# Recognition of PufQ by an antibody Fv

The target is protein PufQ from *Rhodovulum sulfidophilum*.

Target sequence: MTDQTSDVHMVRGHRPPKAEFMVYFTIIFIAALPLAFIASFLAMVRQGDLKTKGPIARAWSQARIITPMIFSA

Starting Fv, with heavy (HC) and light (LC) chains each numbered sequentially: VH: QVQLVQSGAEVKKPGASVKVSCKAFGYTFTLNFMHWVRQAPGQGLEWVGWIYPGSGRTNYAQKFQGRVTMTRDTSISTAYMELSRLRSDDTAVYYCARNSVYTLYLDIWGQGTMVTVSS VL: DIQMTQSPSSVSASVGDRVTIACRASESVDGELNWYQQRPGKAPQLLIYAADELASGVPSRFSGSGSGTDFTLTINSLQPEDFATYYCQQVVSQPWTFGGGTKLEIK

Backbone model:
């Protein structure tokens, strides 16, 4: 008999609780901020212009796009 | 030095399966998505799917759903793409490419694996 | 799925010319657009990310611009090594889709 009991209690991996999603989102956003500020500074020094997207917006985009890719694991 | 090294060229008959490998060097394999992208001769780039080696989670393009399987072996930092029920229009160069969890781009690409499907 | 349309499909130019390649998305991708360069017989390489950020080691003669649905890649003063095929890619939503490519040929 295959082990069917693990499937019965299986968490729906595609829709975790809203609070857990927000925690992962926040962690990725906070981690991305220092990197985005450093990258924006280095880009300004290297390229000599202001970018269309600031470091906060960049970190937000990374968290918004990457979190669903990781989270559904 | 960061690099991806793919398995060698394959020649297959229609209806067979092919399994291409991609070994990662110089970075943390489990913290980076591995994408597979193919290119038919003289054609553009076509996304096949990705695997997240940390979890084994996969996402496949709808066109390949049911025919492609992506796996990985974290002990040797190697990703695999298996494509079954091959047809002549599956003839292409298959690339692996990584996407760090901190970035939104494919910055390191393998050298490509030519898969030829012919009678 | 977001469709990415590149134009022109090919362009002929001489060394020293300025070339502009366009990429249009079927819906807004904000600024989440990448450009890749593929030389004949080689794997693609990242050229530009986030619409206008040069990847490491990319010469300053390359630049990107645009937001929303309309994007351009500009190459100032073409060099012999720039003759290649260029692909845009949106990364705002899955599946991450590529444009059809623009082949840049020597005149």
């Amino acid at each position: 008999m295959t082990d069917q009991t693990s499937d019965v209690h299986m968490v729906r991996g595609h829709r975790p609780p809203k609070a857990e999603f927000m925690v992962y989102f926040t962690i990725i956003f906070i981690a991305a901020l220092p990197l985005a500020f450093i990258a924006s500074f280095l880009a300004m020094v290297r390229q000599g212009d202001l970018k269309t997207k600031g470091p906060i917006a960049r970190a937000w985009s990374q968290a918004r796009i990457i979190t669903p890719m990781i989270f559904s694991a | 030095q960061v690099q991806l090294v793919q398995s060698g060229a394959e020649v297959k008959k229609p209806g067979a399966s092919v399994k291409v490998s991609c070994k990662a060097f110089g970075y943390t394999f489990t913290l980076n998505f591995m994408h597979w992208v193919r290119q038919a001769p003289g054609q553009g780039l076509e996304w096949v799917g990705w695997i997240y080696p940390g979890s084994g989670r996969t996402n496949y393009a709808q066109k390949f759903q049911g025919r492609v399987t992506m796996t990985r072996d974290t002990s040797i930092s190697t990703a695999y793409m298996e494509l079954s029920r091959l047809r002549s229009d599956d003839t292409a160069v298959y690339y692996c490419a990584r996407n760090s969890v901190y970035t939104l781009y494919l910055d390191i690409w393998g050298q490509g694996t030519m898969v030829t499907v012919s009678s | 799925d977001i469709q990415m349309t590149q134009s022109p499909s090919s362009v002929s130019a001489s060394v020293g010319d300025r070339v502009t390649i366009a990429c249009r998305a079927s819906e807004s991708v904000d600024g989440e657009l990448n450009w890749y360069q593929q030389r004949p017989g080689k794997a693609p390489q990242l050229l530009i990310y986030a619409a206008d950020e040069l990847a490491s080691g990319v010469p300053s003669r390359f630049s990107g611009s645009g937001s929303g649905t309309d994007f351009t890649l500009t190459i100032n003063s073409l060099q012999p090594e720039d003759f290649a095929t260029y692909y845009c890619q949106q990364v705002v939503s899955q599946p991450w889709t590529f444009g059809g490519g623009t082949k840049l040929e020597i005149k």

All structures and mutation effects described here are inferred from computed predictions rather than measured.

## The light-chain loops

The first mutant has asparagine in place of LC Glu53, a CDR-L2 residue that lies against target Lys51 and forms a salt bridge with target Arg58. It is a slightly better predicted binder and becomes the current lead. The asparagine only grazes Lys51 and gives up the salt bridge, so the contacts do not explain the gain.

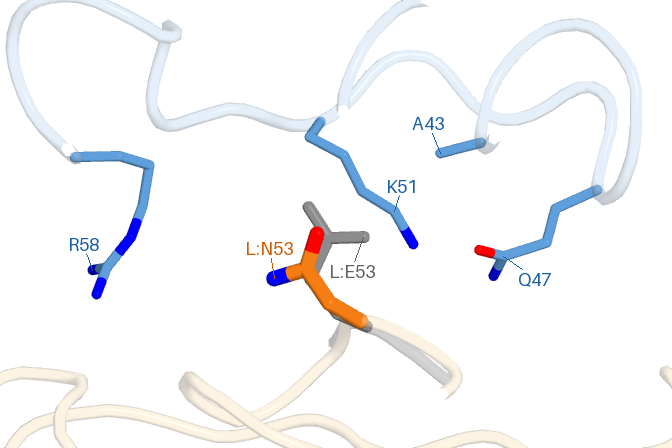
Asparagine (new, orange) in place of LC Glu53 (old, gray), with target residues including Lys51 and Arg58 in blue. Each close-up shows one of several predicted models, with close polar atoms joined by dashes; the text counts only contacts that most of the models share.

In CDR-L3, isoleucine goes in place of LC Val91, which just brushes target Ile65. The mutation is expected to hurt slightly and is dropped. The larger side chain makes no better contact, while HC Phe33 and HC Tyr52 lose their packing against target Ile66 and Ile70, respectively. The added bulk may nudge the helix aside.

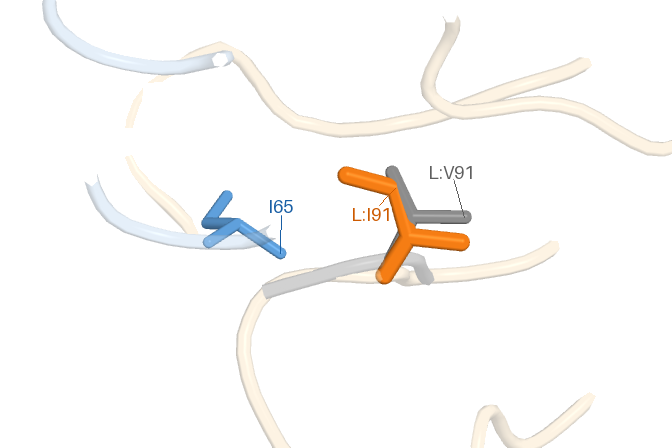
Isoleucine in place of LC Val91, with target Ile65.

Serine in place of LC Gln94 shortens a side chain that rests on target Met69. Predicted binding is essentially unchanged, and glutamine stays. Serine makes no lasting contact, but HC Arg57 picks up target Ile70 and Phe71, which may offset the loss.

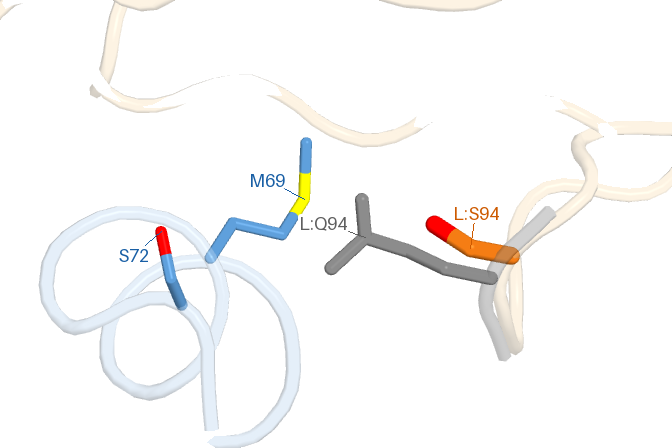
Serine in place of LC Gln94, with target Met69 and Ser72.

## CDR-H2 and the target's C-terminus

The next mutant carries methionine in place of HC Tyr52, whose ring lies against target Ile70. Expected affinity hardly moves, so the current lead stands. Methionine finds no steady partner, while HC Trp50 and HC Arg57 engage target Ala73. The tyrosine contact therefore seems replaceable.

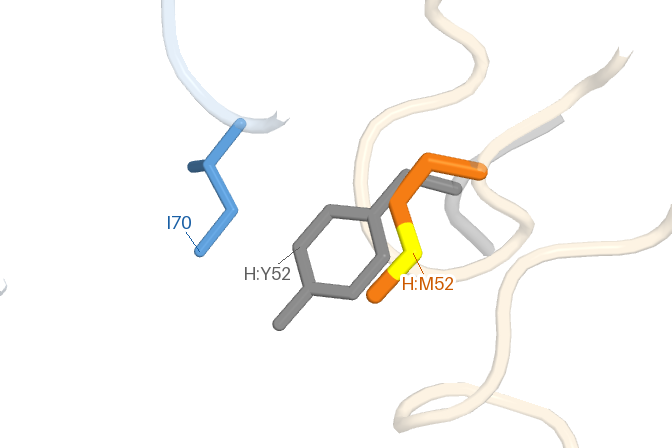
Methionine in place of HC Tyr52, with target Ile70.

Methionine in place of HC Tyr52 is then paired with asparagine in place of HC Trp50, which covers target Met69. This mutant is predicted to bind more weakly and is set aside. Its modelled arrangement is too uncertain to assign contacts. Since the methionine alone is neutral, losing tryptophan's broad nonpolar face is the likely cause, either by itself or together with the loss of the nearby ring.

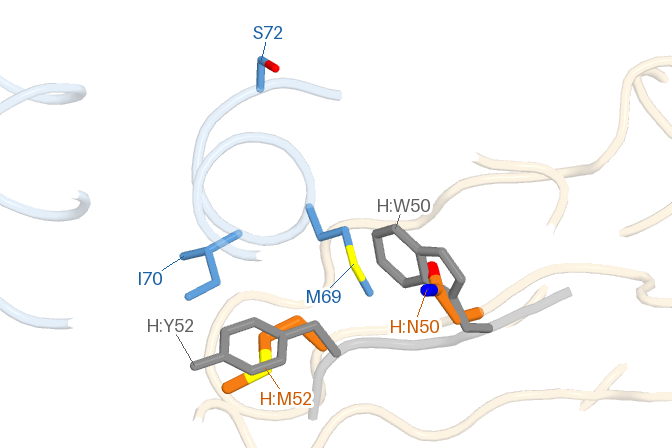
Asparagine in place of HC Trp50 and methionine in place of HC Tyr52, with target Met69, Ile70 and Ser72.

Tyrosine is tried in place of HC Arg57, which in the current lead touches target Ala73. The mutation is predicted to boost binding slightly and is carried forward. The ring meets target Val11 and Phe71, probably burying more nonpolar surface than the arginine does.

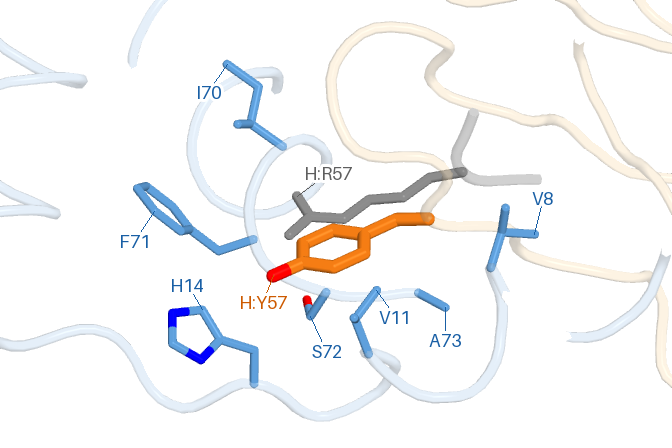
Tyrosine in place of HC Arg57, with target residues including Val11, Phe71 and Ala73.

## Loops around the target's helices

A triple mutant returns arginine in place of HC Tyr57 and adds phenylalanine in place of HC Tyr102 and aspartate in place of LC Val92. Beforehand, HC Tyr57 contacts target Val11 and Phe71, HC Tyr102 in CDR-H3 lies on target Ala31 and Leu35, and LC Val92 skims target Ile65. The combination is a better predicted binder and becomes the current lead.

The restored arginine now hydrogen-bonds to target Ser72 and to the backbone of target Pro68, Met69 and Ile70. Phenylalanine keeps both partners of HC Tyr102, and aspartate forms a salt bridge and a backbone hydrogen bond with target Arg64. Each could contribute, and this mutant cannot separate them.

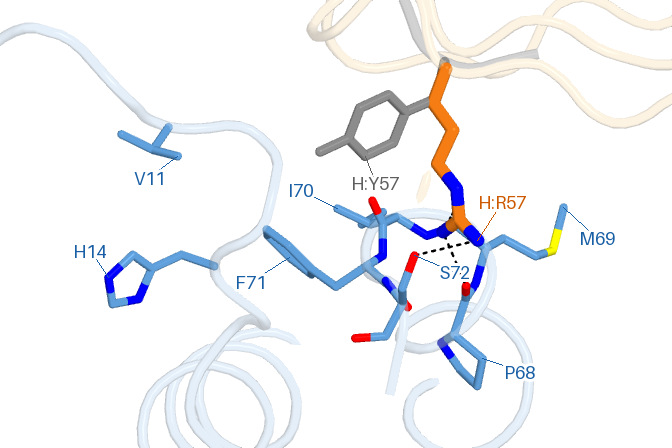
Arginine in place of HC Tyr57, with target residues including Pro68, Met69, Ile70 and Ser72.

Next come isoleucine in place of LC Val29, which has no stable target contact, and arginine in place of LC Gln94, which still rests on target Met69. Predicted affinity stays about level, and neither is adopted. The isoleucine does not engage the target, while the arginine keeps Met69 and adds a hydrogen bond to target Ser72. HC Phe102 loses target Leu35, perhaps cancelling any benefit.

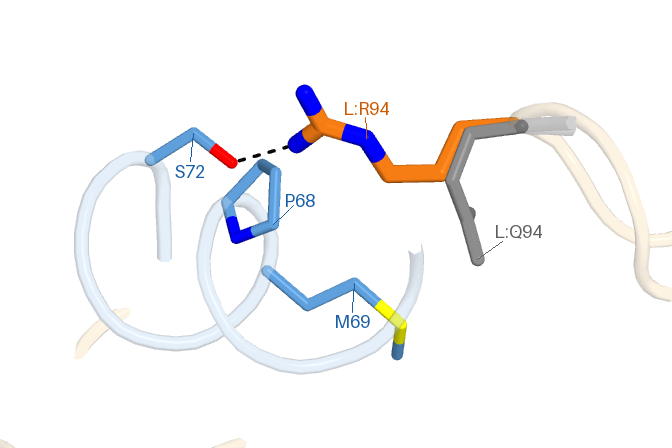
Arginine in place of LC Gln94, with target Pro68, Met69 and Ser72.

Another pair puts isoleucine in place of HC Phe33 and threonine in place of LC Asp92. The CDR-H1 phenylalanine spans target Ile66, Met69 and Ile70, and the aspartate pairs with target Arg64. Together the mutations are expected to reduce affinity, and both are discarded. Isoleucine reaches only Met69, and threonine hydrogen-bonds to Arg64 without forming a salt bridge. Thinner hydrophobic coverage is a plausible cause, though the lost charge may also matter.

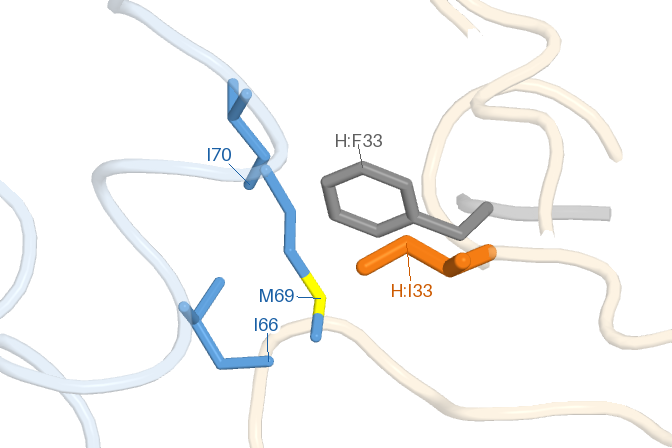
Isoleucine in place of HC Phe33, with target Ile66, Met69 and Ile70.

Isoleucine in place of HC Phe33 appears again, now with phenylalanine in place of HC Tyr52 and glutamate in place of LC Asn53. In the current lead, the tyrosine touches target Ile70 and the asparagine only just reaches target Gln47. The result is a poorer predicted binder and is not kept. This time isoleucine retains all three partners of HC Phe33, the new phenylalanine keeps Ile70, and glutamate lies against target Lys51, though LC Asp30 loses its salt bridge to target Lys53. The shared decline of both mutants lacking HC Phe33 suggests that its ring matters, but neither isolates it.

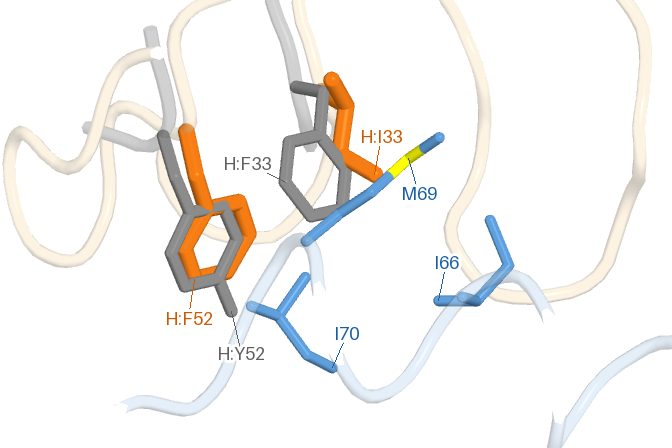
Isoleucine in place of HC Phe33 and phenylalanine in place of HC Tyr52, with target Ile66, Met69 and Ile70.

A single reversion puts tyrosine in place of HC Phe102, which sits on target Ala31 and Leu35. It is predicted to diminish binding, so phenylalanine remains. Tyrosine touches the same two residues and differs only by a hydroxyl, which is probably costly to strip of water beside this nonpolar patch. The comparison supports a share for phenylalanine in the earlier gain from three mutations.

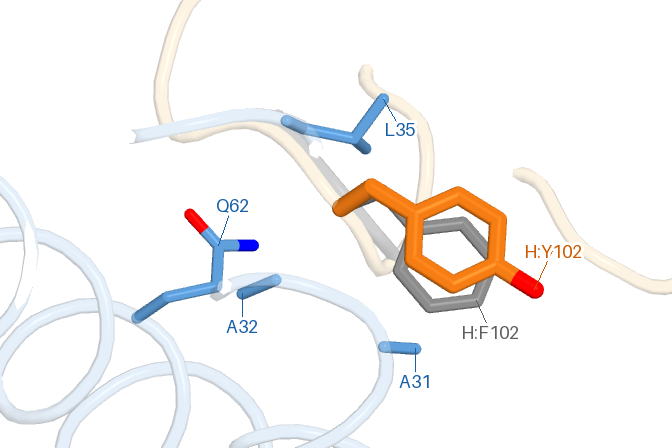
Tyrosine in place of HC Phe102, with target Ala31, Ala32, Leu35 and Gln62.

## The rim of the interface

Alanine in place of HC Ser55, which has no steady partner on the target, is combined with arginine in place of LC Gln94, the neighbour of target Met69. This mutant is predicted to bind more tightly and becomes the current lead. Arginine lies along target Pro68 and Met69 and hydrogen-bonds to target Ser72, which HC Trp50 now also touches. Alanine makes no lasting contact but may influence the shape of CDR-H2. The arginine cannot take sole credit, particularly as its earlier pairing is neutral.

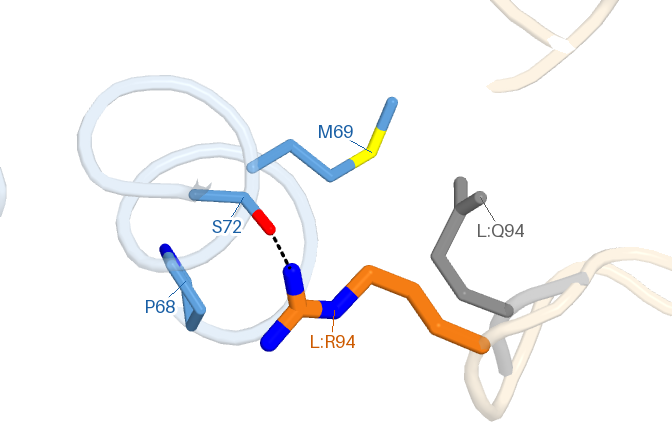
Arginine in place of LC Gln94, beside target Pro68, Met69 and Ser72.

Isoleucine in place of LC Val29, still without a stable target contact, is now tested alone. Expected affinity is much the same, and valine stays. Isoleucine likewise fails to engage the target, which probably explains the tolerance. New heavy-chain contacts with target His9 and His14 bring no net advantage.

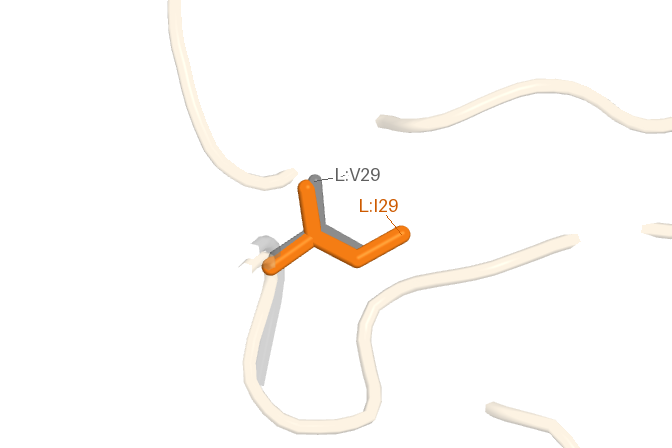
Isoleucine in place of LC Val29, with the old binder superimposed on the new pose.

Glutamine in place of LC Asp92 removes the charge that pairs with target Arg64. The mutant is predicted to bind about as well, and the current lead keeps aspartate. Glutamine hydrogen-bonds to Arg64, and LC Arg94 gains contacts with target Ala73. A neutral polar partner thus seems sufficient in this background.

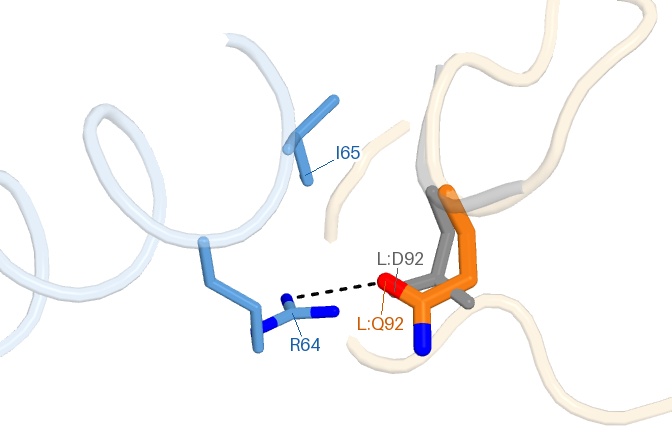
Glutamine in place of LC Asp92, with target Arg64 and Ile65.

## CDR-H3 beside the C-terminal helix

Isoleucine goes in place of HC Ser100, which lightly touches target Gln62 and Ile66. The mutant is a far poorer predicted binder and is rejected. The isoleucine makes no steady target contact, HC Val101 loses its backbone hydrogen bond to Gln62, and HC Phe33 parts from Ile66. A bulky, branched side chain may distort the loop.

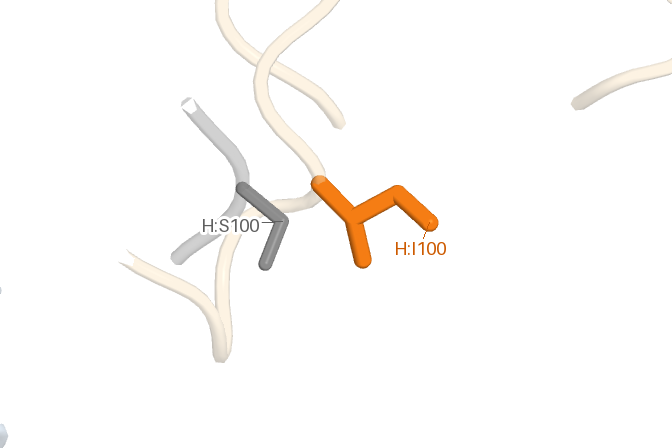
Isoleucine in place of HC Ser100.

Methionine in place of HC Ser100 puts a long, flexible side chain at the same site by target Gln62 and Ile66. It is expected to reduce affinity greatly, and serine is retained. Methionine also finds no stable partner. HC Phe33 again loses Ile66, and both HC Tyr52 and HC Arg57 lose contacts with target Ile70. Branching alone cannot account for both results, so the serine's small size or its hydroxyl probably helps position the surrounding loops.

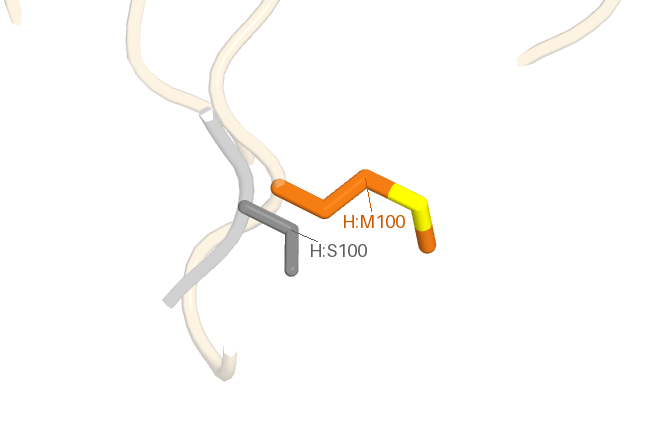
Methionine in place of HC Ser100.

## The interface as a whole

The best design carries HC Ala55, HC Phe102, LC Asn53, LC Asp92 and LC Arg94. It is a far better predicted binder than the starting Fv, and its interface is modelled with moderate confidence.

Final sequence: VH: QVQLVQSGAEVKKPGASVKVSCKAFGYTFTLNFMHWVRQAPGQGLEWVGWIYPGAGRTNYAQKFQGRVTMTRDTSISTAYMELSRLRSDDTAVYYCARNSVFTLYLDIWGQGTMVTVSS VL: DIQMTQSPSSVSASVGDRVTIACRASESVDGELNWYQQRPGKAPQLLIYAADNLASGVPSRFSGSGSGTDFTLTINSLQPEDFATYYCQQVDSRPWTFGGGTKLEIK

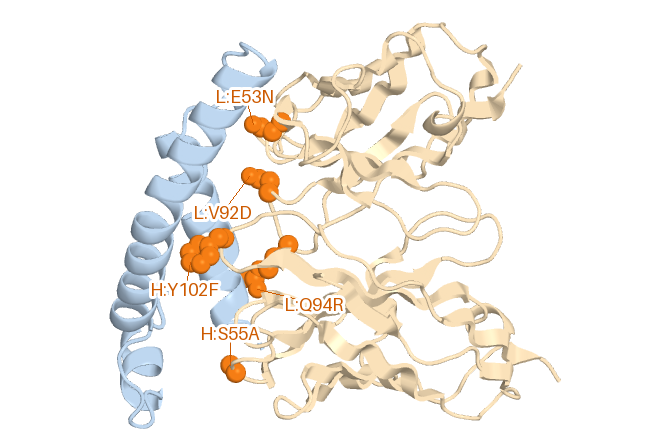
The final complex, with the target pale blue, the binder pale orange and side chains that differ from the start as orange spheres.

The predictions favor a nonpolar cover for target Ile65, Ile66, Met69 and Ile70, supplied by the rings of HC Phe33, HC Trp50 and LC Trp96 together with HC Val101 and HC Leu104. Against target Ala31 and Leu35, they prefer phenylalanine to tyrosine at HC position 102.

Around this core they favor polar partners. LC Asp30 and LC Glu32 pair with target Lys53, and the glutamate also with target Arg58. Aspartate or glutamine at LC position 92 serves target Arg64, while HC Arg57 and LC Arg94 offer packing and hydrogen bonds near the target's C-terminus. Not every possible salt bridge is worthwhile, since asparagine is slightly preferred to glutamate at LC position 53.

Above all, the predictions argue against bulky hydrophobic residues in place of HC Ser100, little as it touches the target. They mildly disfavor isoleucine in place of LC Val91 and, on the evidence of combined mutations, discourage removing the rings of HC Phe33 and HC Trp50.